# Swaps in a minibinder against a Borrelia Bdr protein

The target is a Bdr family repetitive protein from Borrelia, possibly a single domain of it.

Target sequence: MVSQMVLVEIIKAGIKQEIAEDLSYRYYKNELTHKDIEYLKENFDIKLEKVEASLKSDIRDLDNKIDNIENNLNNQIDNVRNELKSNIEKVETSLRAAIASVSNKVKL

Starting binder: PTARERLAAALKAGAIGLRVLLGEPDSEEARAMTPGQGFMTALKAQRAINEVYEEIEEERRRR

This is the structural model for those sequences.
């Protein structure tokens, strides 16, 4: 019962069945070796490196998405700025024309 | 808990378990563990890391 539970946990840790059976047996007999412990450390380090690499890839993808969003927002800001500038110039031109028209009617 | 929180917990637990197994406990928690407890703690930490990895890969496949 106890050794069966240990074997299941070793397999769930991603260790091959053959090796897991040997580790479970030595664990049950209280005969784990230094080499067994180093194997666990190496297996742990490898799995952690895989997770780290996957996360670094995701971070790079997010950085690229952030750069794209920033560029799009900068372009939108520039477009709004140019539109506002154009609208101000149009209002100024219309106002100048209206003033000139009023001045002609008054004649003075 | 989030994947980040599970990974952080697994890193801490795994380090404690491995320290106990190497005979080099560096905390009160590690010094209180038997070698058998250290072994199981390291295994459970490794399982948690595998689960986070599988979640990340599953999300990547879905895109």
């Amino acid at each position: 019962m106890v050794s069966q539970m240990v074997l299941v946990e070793i397999i769930k840790a991603g260790i091959k069945q053959e090796i897991a059976e040997d580790l479970s047996y030595r664990y049950y007999k209280n005969e784990l070796t230094h080499k067994d412990i180093e194997y666990l450390k190496e297996n742990f380090d490898i799995k952690l490196e895989k997770v780290e690499a996957s996360l670094k890839s995701d971070i790079r993808d997010l950085d690229n998405k952030i750069d794209n969003i920033e560029n799009n927002l900068n372009n939108q800001i520039d477009n709004v700025r140019n539109e506002l500038k154009s609208n101000i110039e149009k209002v100024e031109t219309s106002l100048r024309a209206a003033i000139a028209s009023v001045s002609n009617k008054v004649k003075l | 808990p989030t994947a980040r929180e599970r990974l952080a917990a697994a890193l801490k637990a795994g380090a404690i378990g491995l320290r106990v197994l190497l005979g080099e406990p560096d905390s009160e928690e590690a010094r209180a563990m038997t070698p058998g407890q250290g072994f199981m703690t390291a295994l459970k930490a490794q399982r948690a890391i595998n689960e986070v990895y599988e979640e990340i890969e599953e999300e990547r496949r879905r895109r």

All structures and outcomes here are computational predictions, not experimental measurements.

## R47->D

The starting binder is the first template, the design a candidate is built on and compared with. It cannot be placed reliably on the target, so its contacts are unknown. What does reversing a charge in its helix 3 with R47->D do?

The candidate ranks lower. Its placement is also uncertain, so no contact explains the result.

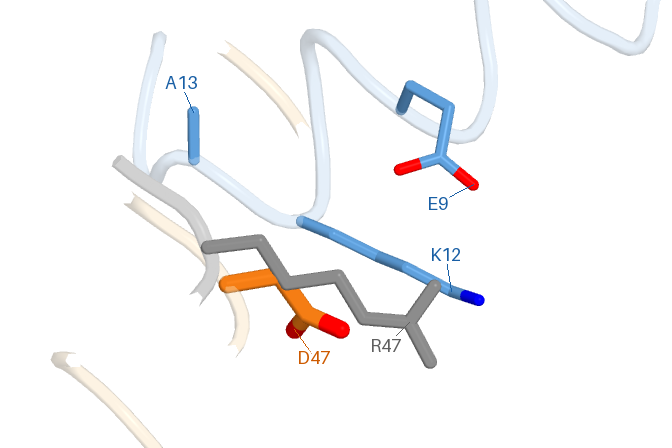
R47->D, with the old side chain in gray, the new one in orange, and target residues E9, K12 and A13 in blue. The close-ups each come from a single predicted structure, whose polar contacts are dashed; the text counts only contacts that most of the models share.

## Y53->W

Binder Y53, in helix 3, likewise has no known partners. Does the larger ring of Y53->W help?

The calculation disfavors the swap. There is still no dependable model of the complex to suggest why.

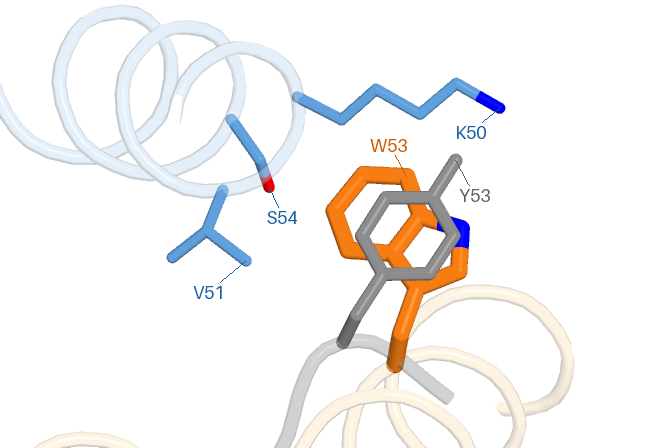
Y53->W beside target K50, V51 and S54.

## A42->L and L43->M

The contacts of these helix 3 neighbours are also unknown. How does the binder fare with A42->L and L43->M together?

This candidate comes out ahead in the prediction and becomes the template. It has a defined placement, with L42 against target L40 and F44, and M43 against target I10, A13 and I15. Better hydrophobic packing probably anchors the helix, though neither swap can be credited alone.

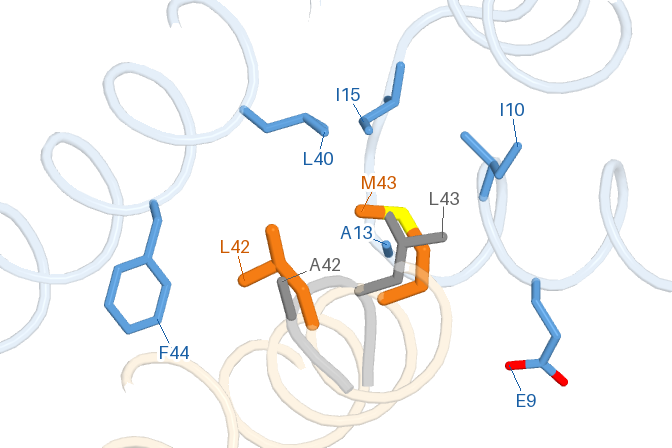
A42->L and L43->M with target E9, I10, A13, I15, L40 and F44.

## Q46->F

In helix 3, Q46 lies against target A13, F44 and K47 and hydrogen-bonds to N43. Is Q46->F worth giving up that bond?

It scores above the template and is carried forward. The ring touches all those target residues plus I15 and L40, suggesting that this largely nonpolar pocket suits it better than an amide. Elsewhere, binder L18 gains contact with target F44 as L42 loses it, and binder R47 loses its salt bridge to target E9.

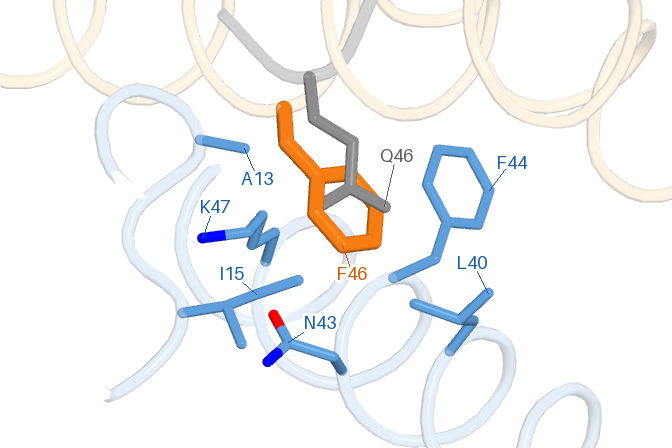
Q46->F among target A13, I15, L40, N43, F44 and K47.

## Y53->R

Farther along helix 3, Y53 now rests on target K50. What happens when Y53->R puts a positive charge there?

The two designs rank about level, and the template keeps Y53. Arginine still lies against K50, and that packing may offset the repulsion between like charges.

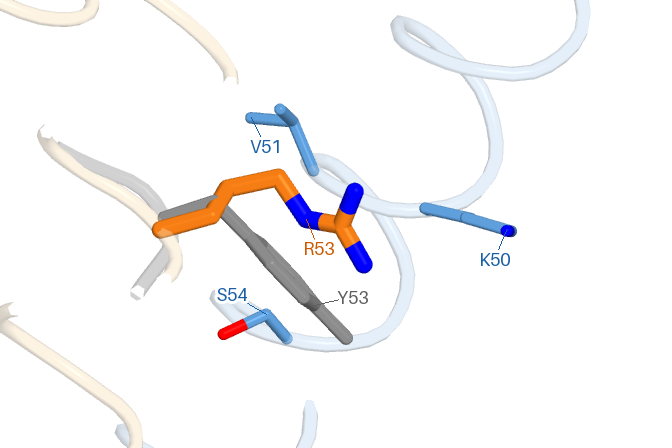
Y53->R near target K50, V51 and S54.

## F46->Y

Binder F46 sits among target A13, I15, L40, N43, F44 and K47. How does this pocket take the added hydroxyl of F46->Y?

The candidate falls far behind in the prediction. Tyrosine hydrogen-bonds to target N43 and the backbone of L40 and F44, but leaves I15. Binder L11 and L18 lose target F44, while L42 and A45 gain it. Accommodating a polar group may disturb more packing than the bonds repay.

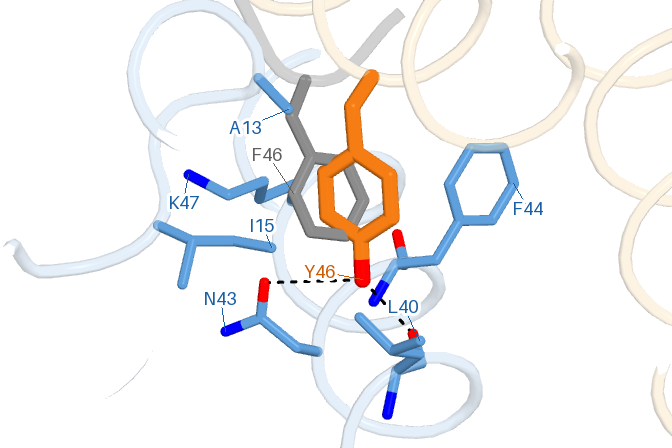
F46->Y among target A13, I15, L40, N43, F44 and K47.

## M40->V

M40 in binder helix 3 touches target V6, E9 and Y27. Can the shorter, branched side chain of M40->V do the same job?

It ranks far lower, and the binder no longer has a reliable placement. Valine may lack the reach and flexibility of methionine, and it is less suited to a helix.

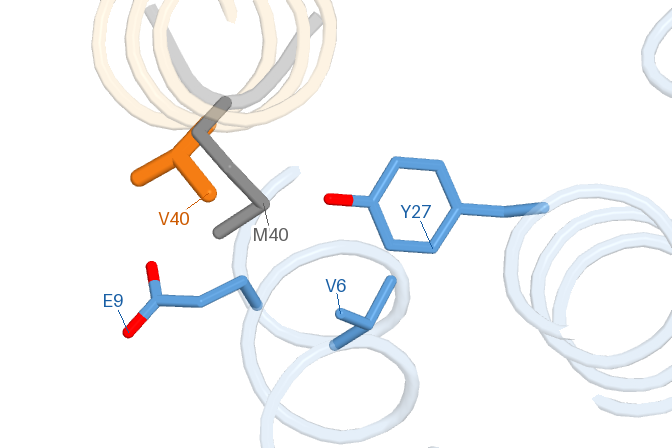
M40->V with target V6, E9 and Y27.

## G36->D

G36, in helix 3, only grazes target Y27. What comes of giving it a side chain with G36->D?

The calculation strongly disfavors this candidate. Aspartate hydrogen-bonds to Y27 and helix 3 gains some packing, but binder L11 loses target F44 and L48, and binder L18 also loses F44. Making room for the side chain may shift the binder at the expense of helix 1.

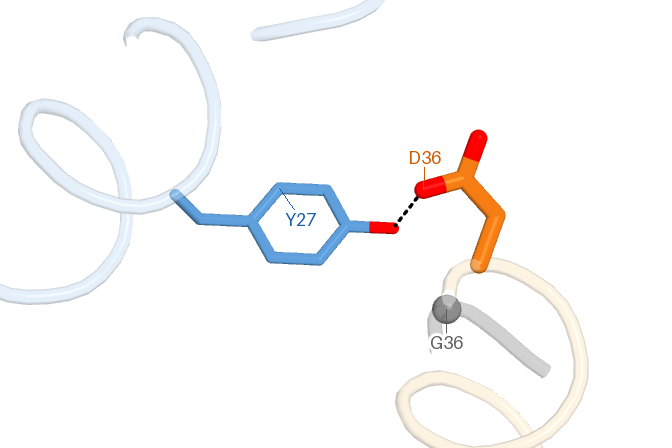
G36->D next to target Y27.

## M43->E

Binder M43 reaches from helix 3 to target I10, A13 and I15. How does M43->E, similar in length but charged, compare?

It scores far below the template, with no trustworthy model of the complex. A likely cause is the cost of stripping water from a carboxylate to press it against nonpolar residues.

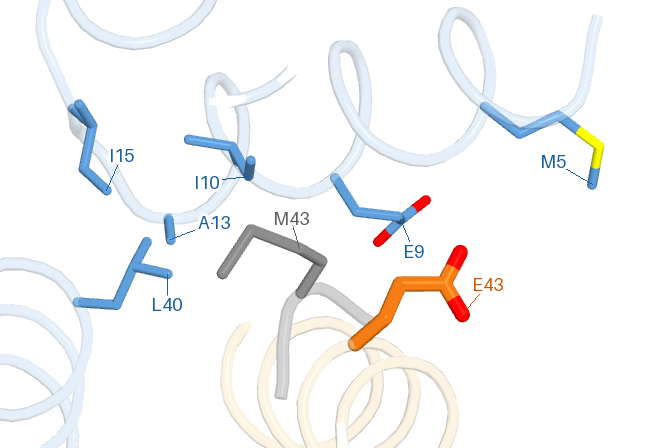
M43->E with target M5, E9, I10, A13, I15 and L40.

## M40->Y

The template still has M40 against target V6, E9 and Y27. Does an aromatic ring, through M40->Y, suit that spot?

This candidate comes out far behind, and its position on the target is uncertain. Since both smaller valine and bulkier tyrosine fare poorly, the site seems to prefer a slender, flexible chain.

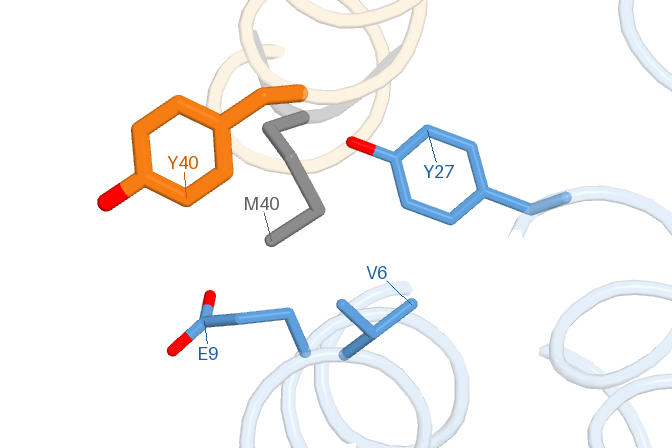
M40->Y with target V6, E9 and Y27.

## L21->F

In binder helix 1, L21 leans on target I37. What does the extra bulk of L21->F bring?

The swap ranks much lower. The ring keeps I37 and adds target L32 and T33, yet binder L7, L11 and L18 lose target V51, F44 and K41 respectively. The larger group may lever the rest of helix 1 away.

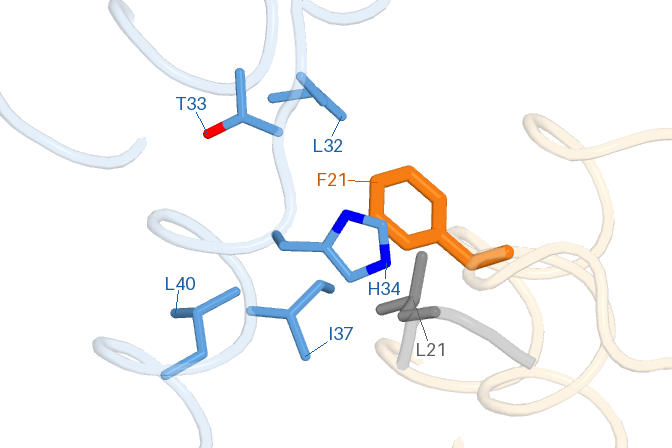
L21->F near target L32, T33, H34, I37 and L40.

## P25->D and F46->Q

Binder P25 lies in a loop with no lasting target contact, while F46 fills the pocket of target A13, I15, L40, N43, F44 and K47. Where does a candidate with P25->D and F46->Q rank?

It ranks below the template. D25 finds no steady partner either. Q46 regains the hydrogen bond to target N43 but gives up I15 and L40. Losing the ring is the likelier cause, given the earlier result for Q46->F alone, although the loop swap may contribute.

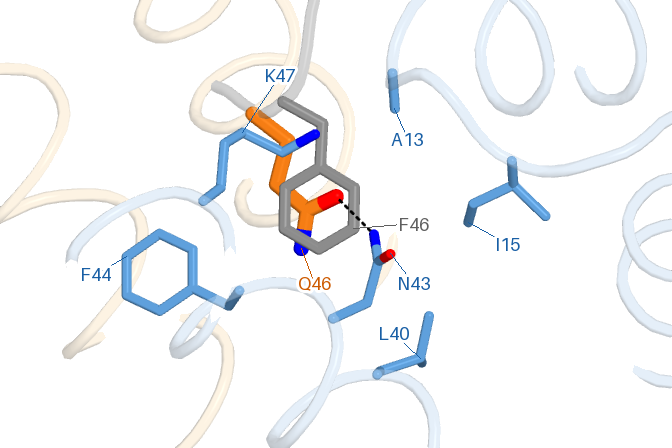
F46->Q among target A13, I15, L40, N43, F44 and K47.

## F39->I

F39 in helix 3 contacts target I10, Y27, L32 and L40. Will another hydrophobic residue serve, as in F39->I?

The candidate scores far lower and cannot be placed with confidence. Isoleucine probably cannot span the surface that the broad ring covers.

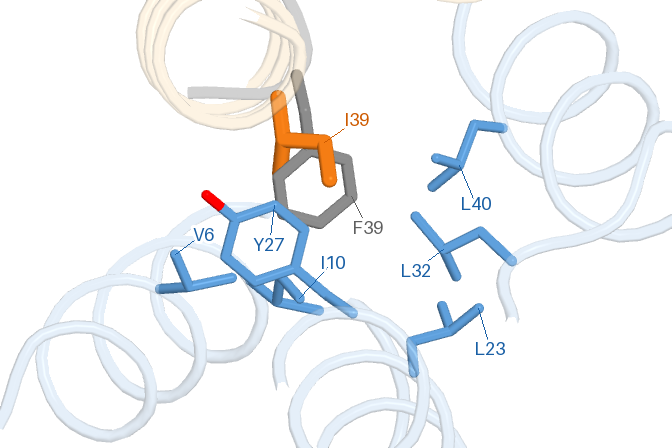
F39->I with target V6, I10, L23, Y27, L32 and L40.

## L22->D

L22, in helix 1, also rests on target I37. What is the effect of making it acidic with L22->D?

The prediction puts it behind the template. Aspartate forms a salt bridge with target K41 but leaves I37, and binder L11 loses target L48. The charge pair apparently does not make up for the lost nonpolar contact.

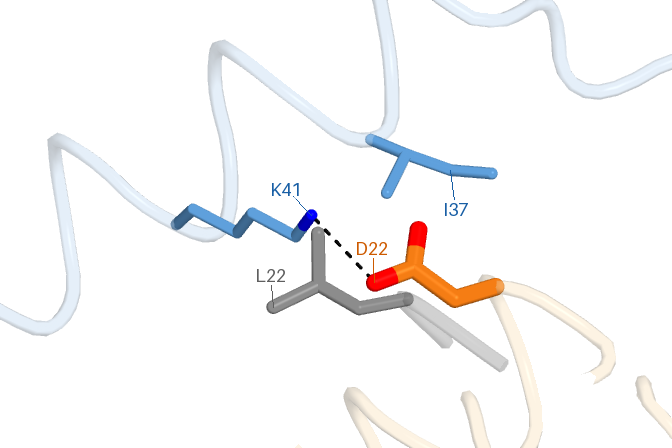
L22->D beside target I37 and K41.

## L18->Y

From helix 1, L18 meets target K41 and F44. How does the aromatic side chain of L18->Y fare beside them?

It is heavily disfavored, and no dependable arrangement of the complex emerges. Tyrosine may be too long or too polar for the space that leucine occupies.

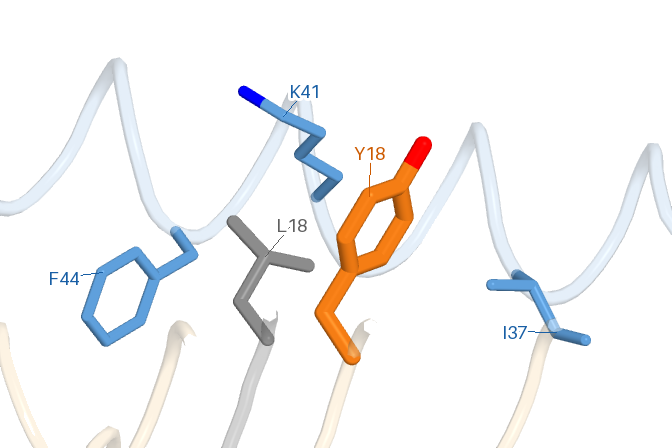
L18->Y with target I37, K41 and F44.

## G14->I

G14 in binder helix 1 makes only glancing contact with target F44. What follows when G14->I adds a hydrophobic side chain?

The candidate ranks far below the template, and its placement becomes unclear. The absence of a side chain may be what lets the helix approach F44 closely.

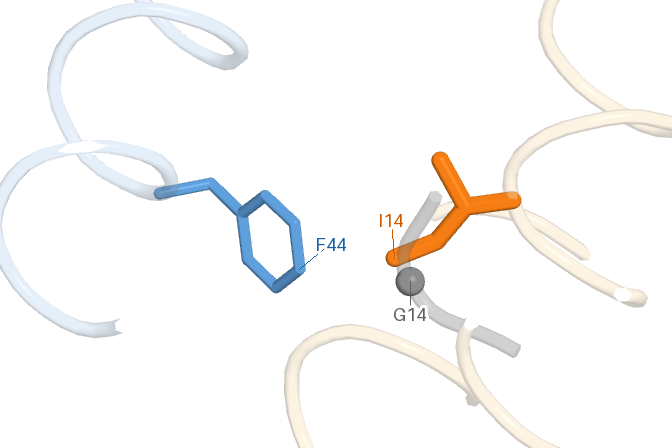
G14->I next to target F44.

## V52->S

V52 in helix 3 has no consistent contact with the target. Does V52->S make any difference?

The calculation favors it, and it becomes the template. Serine has no steady target partner either, so the contacts do not explain the gain.

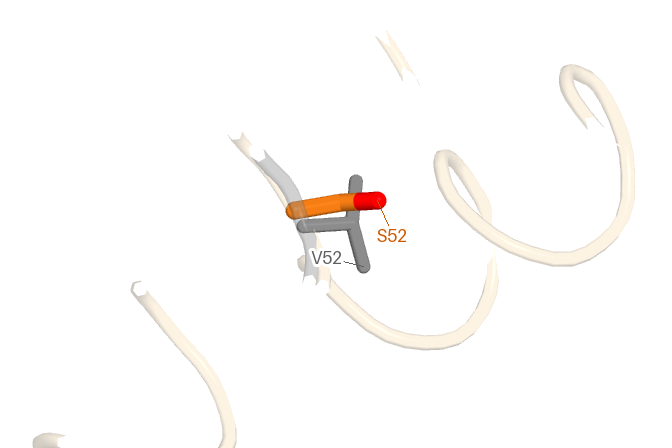
V52->S, with no target residue near enough to be drawn.

## A42->L, L43->M, Q46->F and V52->S together

The best design overall carries these four swaps and ranks far above the starting binder, with a confidently predicted interface.

Final binder: PTARERLAAALKAGAIGLRVLLGEPDSEEARAMTPGQGFMTLMKAFRAINESYEEIEEERRRR

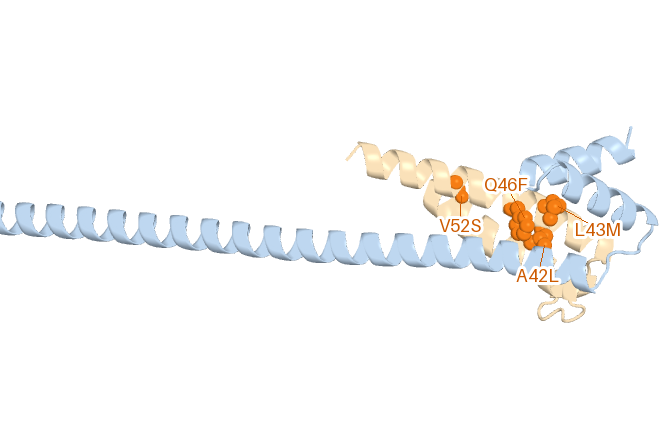
The final complex, with the target in pale blue, the binder in pale orange, and side chains that differ from the start as orange spheres.

## What this target wants from a binder

The predictions favor a closely fitted hydrophobic face built from binder helices 1 and 3. On helix 3, that means a broad ring at 39 for target I10, Y27, L32 and L40, and a flexible methionine at 40 for target V6, E9 and Y27. Leucine at 42 and methionine at 43, favored as a pair, cover target I10, A13, I15 and L40. At 46, beside target A13 and F44, phenylalanine outranks both glutamine and tyrosine.

On helix 1, leucines at 7, 11, 18, 21 and 22 follow the target helix from I37 to V51. Polar contacts complete the modelled interface, including salt bridges from binder R4 and R60 to target D58, though no swap tests them.

The calculations argue against bulky or charged replacements for binder G14 and G36 respectively, aromatic rings at 18, 21 and 40, shorter branched residues at 39 and 40, and acids at 22 and 43. Across these candidates, they favor keeping the nonpolar packing over trading it for a new hydrogen bond or salt bridge.